# Designing a minibinder for a YbjN domain-containing protein

The target is a YbjN domain-containing protein.

Target sequence: MIDKTAVAAAIRTYLRKSEIEFEEIAGPTFVATLPGVKKLKTNVALAVGTHAVSISAFVARCPEENNDSVHEWLLEKNRRMYGVAFSIDQYGDIYLTGRVSLKAIDEEELDRLLGSVLEYSDESFNPILEMGFLSAMQREWNWRISRGEPTFNLEAWRHLLEHPGEQ

Starting binder sequence: MDLKEQVEELAKKYPFIKQVDFLKNDDNEFGVFLFLGDLDLSEKDEERLKKVYKLIDKYIIKAEEEQQ

All structures and binding outcomes here are computed predictions, not laboratory measurements.

## The binder's first strand and the loop at position 39

In the starting binder, Lys24 rests against target Leu40, and Leu39 against target Arg139 and Trp143. How do the replacements Lys24→Met and Leu39→Ala affect the bound state?

Prediction: It is destabilised. Met24 keeps the backbone hydrogen bonds to target Lys38 and Asn126, but both positions lose their packing, which probably explains the decline.

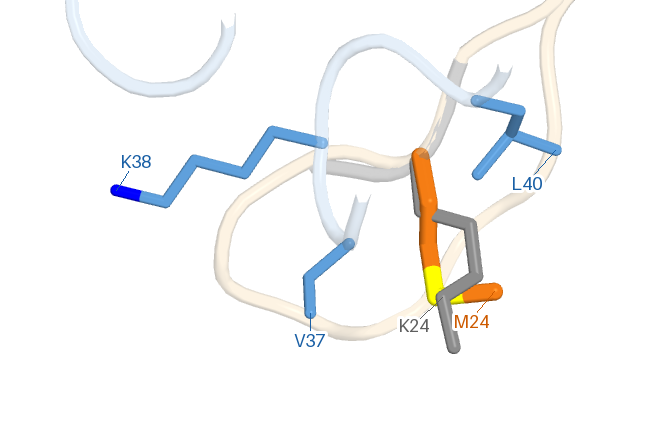
Lys24→Met beside target Lys38 and Leu40, with the old side chain gray, the new one orange and target residues blue. These views use one predicted model apiece and draw its polar contacts as dashes; the text goes by what most predictions agree on, which may be fewer bonds.

Binder Leu23 touches target Phe125 and Trp157, Leu39 meets target Arg139 and Trp143, and Ile56 meets target Asn153. Is combining Leu23→Phe, Leu39→Lys and Ile56→Ala neutral for binding?

Prediction: No, it is very detrimental. Phe23 reaches more target residues, but Lys39 trades its partners for target Glu64, and Ala56 only grazes target Asn153. Crowding at 23 or lost packing elsewhere may be responsible.

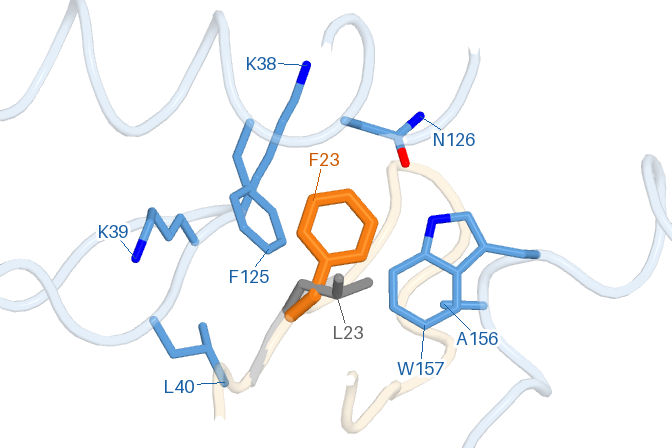
Leu23→Phe among target Lys38, Phe125 and Trp157.

## The binder's helices and strands

Binder Lys4 hardly reaches target Leu40, while Leu49 lies against target Trp143. Is the design with Lys4→Thr and Leu49→Glu a tighter or looser binder than the parent sequence?

Prediction: Much looser. Thr4 remains peripheral, and Glu49 makes no lasting contact. A carboxylate is probably a poor substitute for leucine against an aromatic ring.

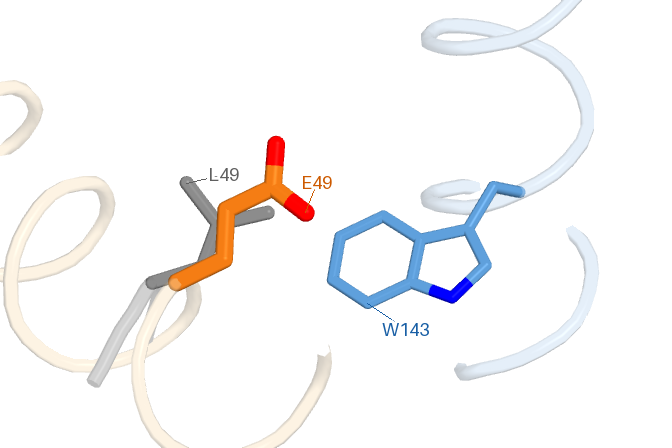
Leu49→Glu beside target Trp143.

Binder Lys18 and Asn25 hydrogen-bond to target Arg61 and Ala156 respectively, while Tyr53 bonds to target Glu140 and touches target Trp143 and Arg144. What word describes the binding consequence of Lys18→Pro, Asn25→Ser and Tyr53→Phe?

Prediction: Decline, a large one. No reliable bound arrangement emerges. Proline may distort the strand, and phenylalanine lacks tyrosine's hydrogen-bonding hydroxyl, but the effects cannot be separated.

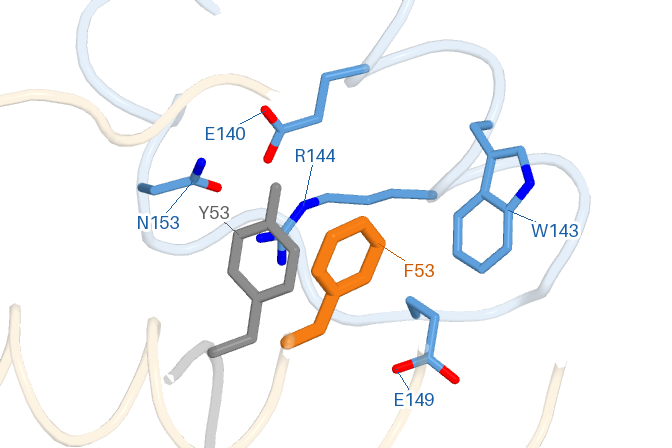
Tyr53→Phe near target Glu140, Trp143 and Arg144.

Binder Gln19 contacts target Phe58 and Arg61, Glu29 contacts target Ala156, and Phe33 sits against target Leu129, Phe133 and Met137. What do Gln19→Arg, Glu29→Ala and Phe33→Tyr do to the bound state?

Prediction: It is greatly destabilised, and the binder's placement becomes uncertain. Arg19 might repel target Arg61, and the hydroxyl of Tyr33 might suit its nonpolar surroundings poorly.

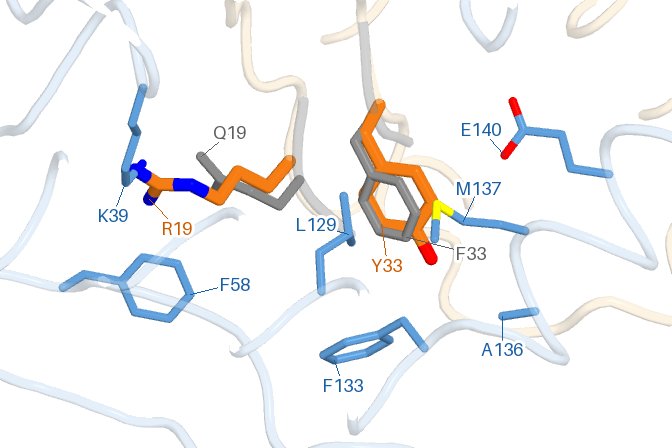
Phe33→Tyr and Gln19→Arg with target Phe58, Leu129, Phe133 and Met137.

## Around target Arg61 and Arg147

Binder Gln19 touches target Phe58 and Arg61, Leu39 touches target Arg139 and Trp143, and Lys50 lies near the positive target Arg147. Are Gln19→Glu, Leu39→Lys and Lys50→Leu together neutral for binding?

Prediction: No, they are beneficial, and this design becomes the parent sequence. Glu19 forms a salt bridge with target Arg61, Leu50 settles against target Trp143, Arg147 and Glu149, and Lys39 has no stable partner. Better charge matching and new packing probably help, though no single replacement can be credited.

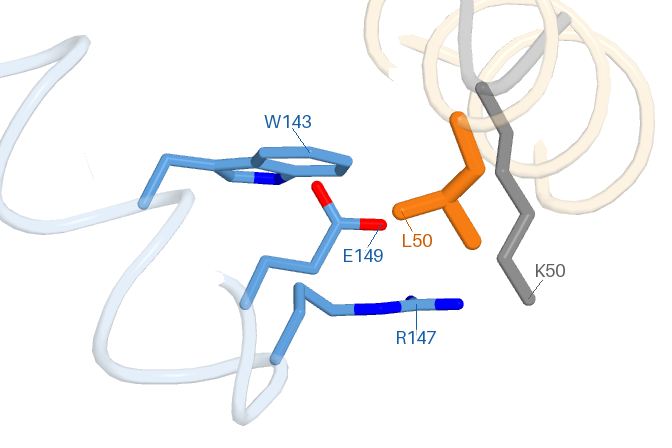
Lys50→Leu beside target Trp143, Arg147 and Glu149.

Along the helix from that Leu50, binder Asp57 pairs with target Arg144 and touches target Phe152. Relative to the new parent sequence, do Leu50→Asn and Asp57→Asn make binding tighter or looser?

Prediction: Looser. Asn50 hydrogen-bonds to target Arg144, but this apparently cannot make up for losing the leucine's packing and the salt bridges of binder Asp57 and Glu46.

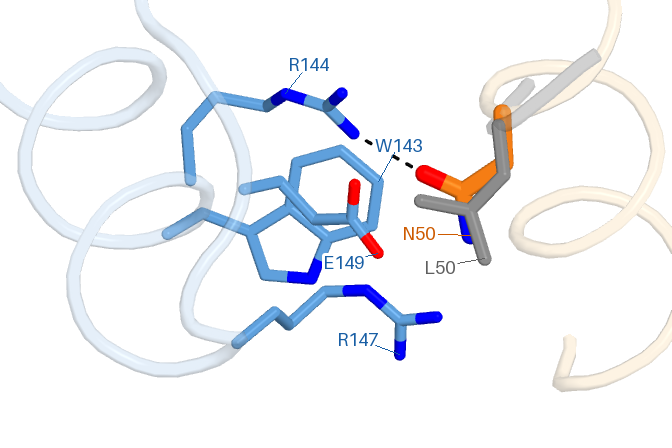
Leu50→Asn near target Trp143, Arg144 and Arg147.

Binder Leu34 grazes target Glu140, while Glu46 touches target Trp143 and pairs with target Arg147. What is the binding consequence of Leu34→Val and Glu46→Gln?

Prediction: None of note, so the parent sequence stays. Val34 has no persistent contact. Gln46 keeps the packing and hydrogen-bonds to target Arg147, which may substitute for the salt bridge.

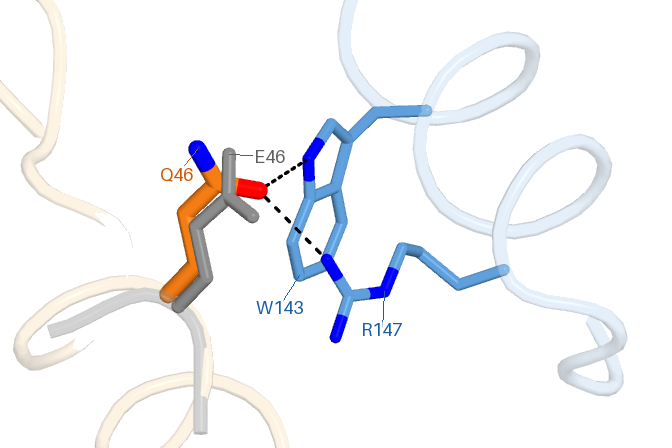
Glu46→Gln beside target Trp143 and Arg147.

## The target's aromatic surfaces and Leu40

Binder Leu23 contacts target Phe125 and Trp157, Phe33 covers the patch around target Phe133, and Asp57 pairs with target Arg144. How does the bound state respond to Leu23→Asn, Phe33→Tyr and Asp57→Tyr?

Prediction: It is strongly destabilised, with no dependable model of the complex. Adding polar groups at two hydrophobic contacts while removing a salt bridge is a plausible cause.

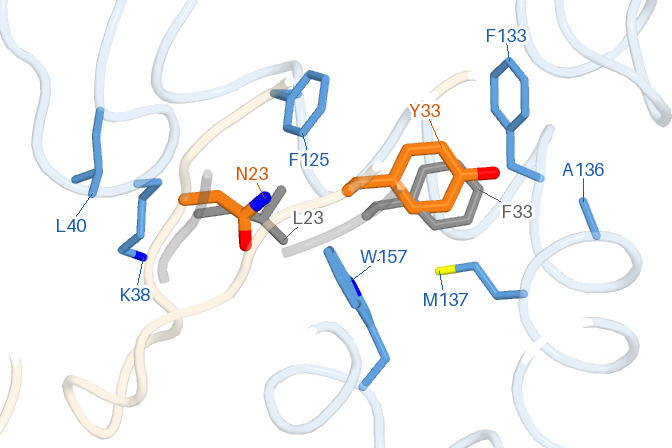
Phe33→Tyr and Leu23→Asn with target Phe125, Phe133 and Trp157.

Binder Glu19 bridges to target Arg61, and Phe30 leans on target Leu40. Is Glu19→Gln with Phe30→Trp a neutral change for binding?

Prediction: No, it is detrimental. Trp30 keeps its contact and adds a backbone hydrogen bond with target Ala156. However, Gln19 loses the salt bridge and binder Lys24 loses contact with target Leu40 and Asn126, which may outweigh the gain.

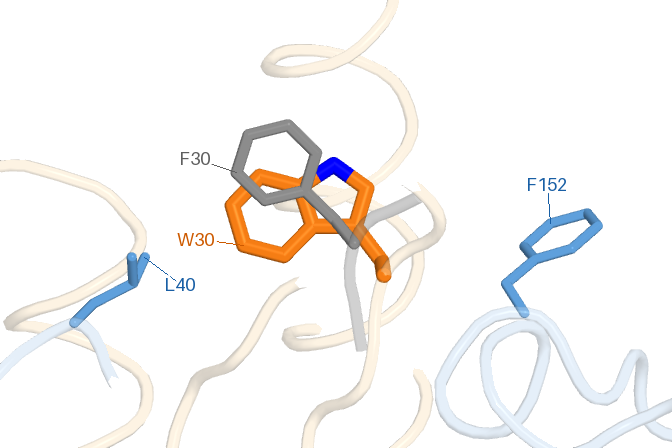
Phe30→Trp near target Leu40 and Phe152.

## Around target Trp143 and along the binder's strands

Binder Leu50 lies against target Trp143, Arg147 and Glu149, and Asp57 pairs with target Arg144. Does the design with Leu50→Glu and Asp57→Glu bind more tightly or loosely than the parent sequence?

Prediction: Neither; expected affinity is similar, and the parent sequence stays. Glu50 bridges to target Arg144 and Arg147, perhaps offsetting its lost packing, its closeness to the negative target Glu149 and the lost bridge at 57.

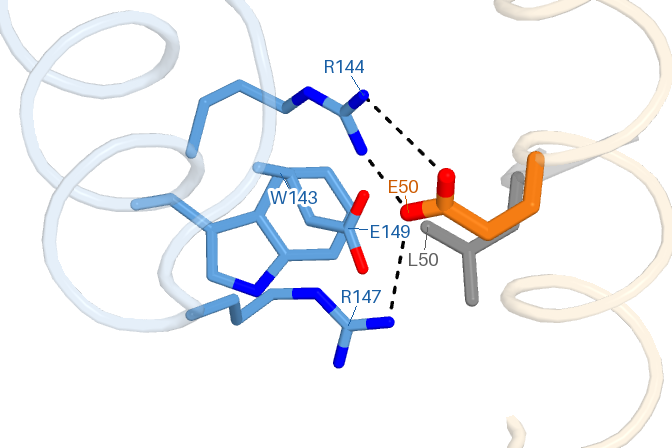
Leu50→Glu among target Arg144, Arg147 and Glu149.

Binder Phe33 covers the patch around target Phe133, Glu47 pairs with target Arg147, and Leu50 touches target Trp143. What word sums up the effect of Phe33→Pro, Glu47→Phe and Leu50→Trp on binding?

Prediction: Decline, and a steep one. The binder cannot be placed with confidence. Proline may disrupt the strand beside binder Val32, whose backbone bonds to target Asn153, and the new aromatic groups may fit poorly.

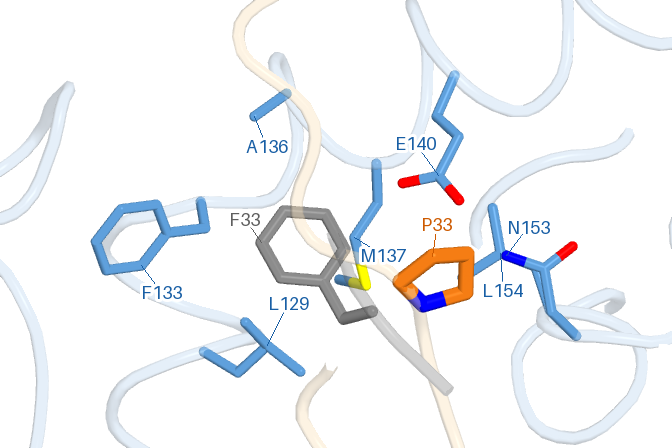
Phe33→Pro, overlaid on the earlier design's pose, near target Leu129, Phe133 and Asn153.

Binder Phe22 and Asn25 touch and hydrogen-bond to target Leu40 and Ala156 respectively, and Leu49 rests on target Trp143. What is the impact of Phe22→Asp, Asn25→Tyr and Leu49→Trp on the bound state?

Prediction: It is severely destabilised, leaving no trustworthy geometry. Charge against target Leu40, or extra bulk at the other two positions, could be the cause.

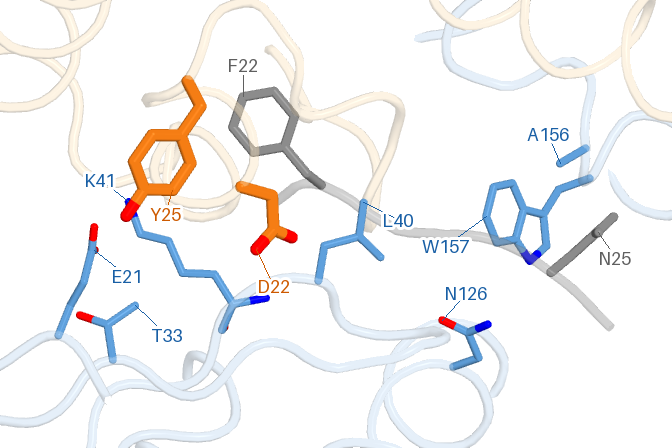
Phe22→Asp and Asn25→Tyr, overlaid on the earlier design's pose, near target Leu40 and Ala156.

Binder Glu19 pairs with target Arg61, and Leu50 contacts target Trp143, Arg147 and Glu149. Are Glu19→Gln and Leu50→Gln neutral as far as binding goes?

Prediction: No, they are detrimental. Gln50 retains much of the packing and hydrogen-bonds to target Arg147 and Glu149, but Gln19 touches only target Phe58. Both designs restoring Gln19 fare worse, which suggests the salt bridge matters.

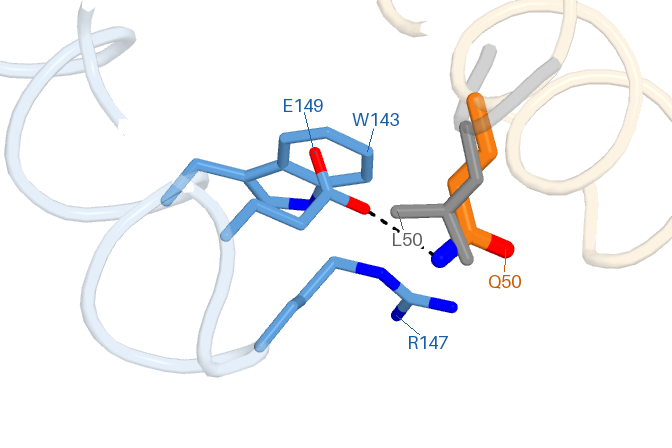
Leu50→Gln beside target Trp143, Arg147 and Glu149.

## The patch around target Phe125 and Phe133

Binder Asn25 bonds to target Ala156, Phe35 touches target Arg61, Phe125 and Phe133, and Glu46 meets target Trp143 and Arg147. Do Asn25→Gln, Phe35→Leu and Glu46→Ala give a tighter or looser binder than the parent sequence?

Prediction: Neither; modelled affinity roughly matches, and the replacements are not kept. Leu35 loses target Phe125 and Ala46 makes little contact. New links may compensate, including a hydrogen bond from Gln25 to target Asn126 and a salt bridge from binder Glu43 to target Arg147.

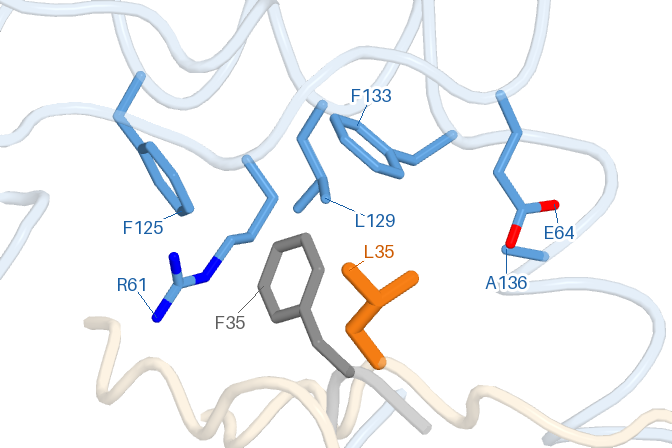
Phe35→Leu among target Arg61, Phe125 and Phe133.

Binder Glu19 touches target Phe58 and pairs with target Arg61, Phe35 reaches target Phe125, and Asp57 pairs with target Arg144. What follows for binding from Glu19→Asp, Phe35→Leu and Asp57→Glu?

Prediction: Decline. Asp19 keeps its salt bridge, but the other contacts just named are lost, as is the bond from binder Lys18 to target Arg61. Leu35 and Glu57 each appear in neutral designs, so the shorter Asp19 is a suspect, although the losses may simply add up.

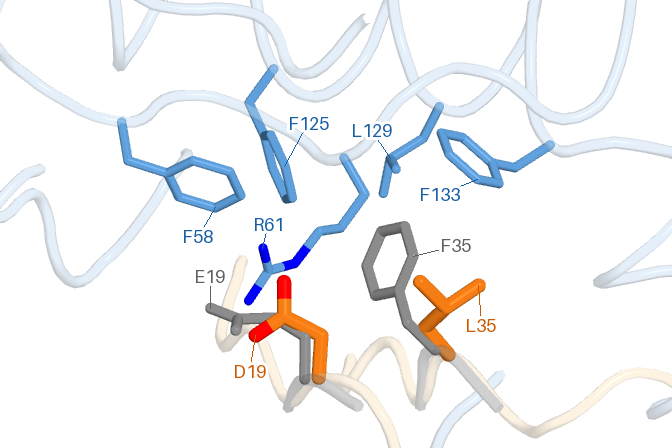
Phe35→Leu and Glu19→Asp with target Phe58, Arg61 and Phe125.

Binder Leu23 sits against target Phe125 and Trp157, and Phe33 against target Leu129, Phe133, Ala136 and Met137. How would you characterise the impact of Leu23→Val and Phe33→Ala on the bound state?

Prediction: It is stabilised, and this design becomes the parent sequence. Val23 keeps both aromatic partners, Ala33 scarcely reaches the target, and binder Phe35 gains target Leu129. The contacts do not readily explain the improvement; valine's preference for strands may contribute.

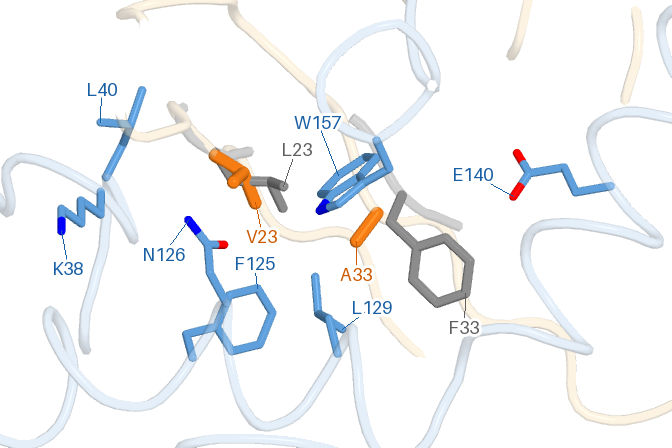
Leu23→Val and Phe33→Ala near target Phe125, Leu129 and Trp157.

Binder Asp21 pairs with target Lys39 and touches target Phe125, while Ala33 brushes target Leu129 and Trp157. Is Asp21→Glu with Ala33→Phe neutral for binding?

Prediction: Yes, about neutral, so the parent sequence stays. Glu21 preserves both interactions, and Phe33 regains target Leu129, Phe133 and Met137. The ring seems to add little, hinting that Val23 underlies the preceding gain.

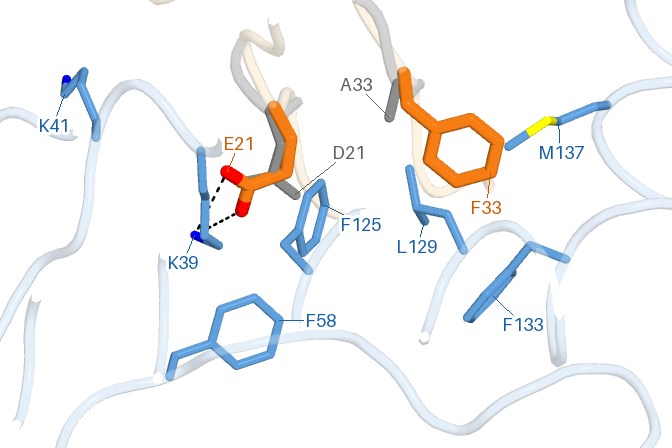
Asp21→Glu and Ala33→Phe with target Lys39, Phe125, Leu129 and Phe133.

Binder Val23 rests on target Phe125 and Trp157, with Asp21 and Ala33 placed as before. Relative to the parent sequence, is the design with Asp21→Glu, Val23→Phe and Ala33→Phe a tighter or looser binder?

Prediction: Looser. Only Val23→Phe distinguishes this design from the preceding neutral one, so the decline traces to it. Phe23 touches the same partners, but its bulk may shift the binder, since Glu47 loses target Arg147 and Ile56 loses target Asn153.

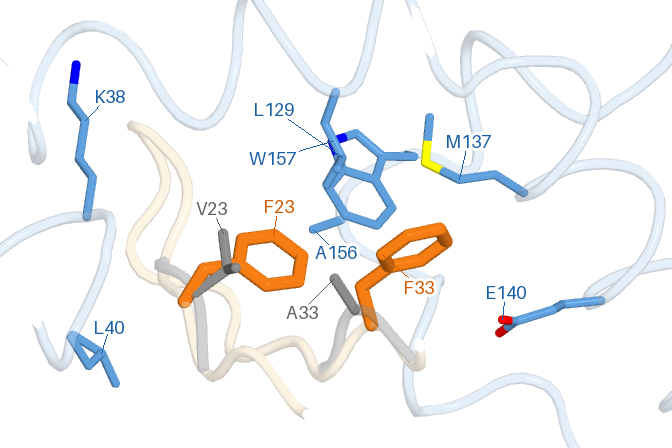
Val23→Phe and Ala33→Phe near target Leu129, Met137 and Trp157.

## The whole interface

The best design carries Gln19→Glu, Leu23→Val, Phe33→Ala, Leu39→Lys and Lys50→Leu. It is predicted to bind far better than the starting sequence, with a confidently modelled interface.

Final binder sequence: MDLKEQVEELAKKYPFIKEVDFVKNDDNEFGVALFLGDKDLSEKDEERLLKVYKLIDKYIIKAEEEQQ

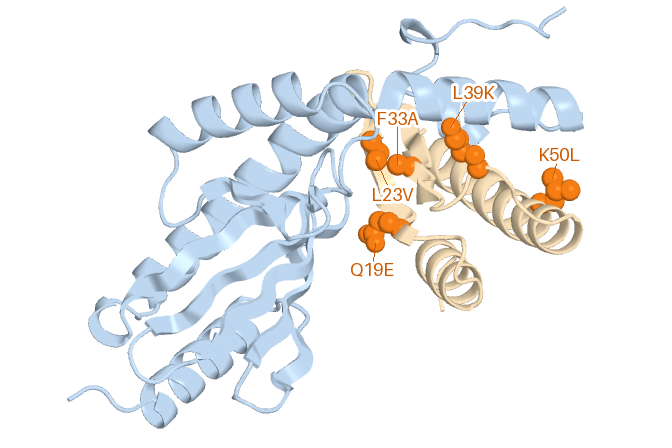
The final complex, with the target pale blue, the binder pale orange and side chains that differ from the start as orange spheres.

Along the binder's strands, the predictions favor glutamate at 19 for target Arg61, either acidic residue at 21 for target Lys39, and a compact hydrophobic side chain such as valine at 23 for target Phe125 and Trp157. The backbone at 22, 24 and 32 bonds to target Leu40, Lys38 and Asn153 respectively. Binder Phe22 and Phe30 cover target Leu40, and a hydrophobic residue at 35 meets target Phe133. Position 33 accepts alanine or phenylalanine.

On the binder's second helix, the predictions favor keeping Leu49 and Tyr53 against target Trp143, and an acidic residue within reach of target Arg144. Leucine suits position 50, although glutamate is comparable when paired with Glu57. Binder Ile60 and Ile61 cover target Phe152, but no design varies them.

The clearest thing to avoid is phenylalanine at 23. Other warnings come only from combined replacements: proline in the strands, tyrosine at 33, acidic residues at 22 or 49, and substitutes for Glu19. Extra contacts alone do not reliably improve predicted binding.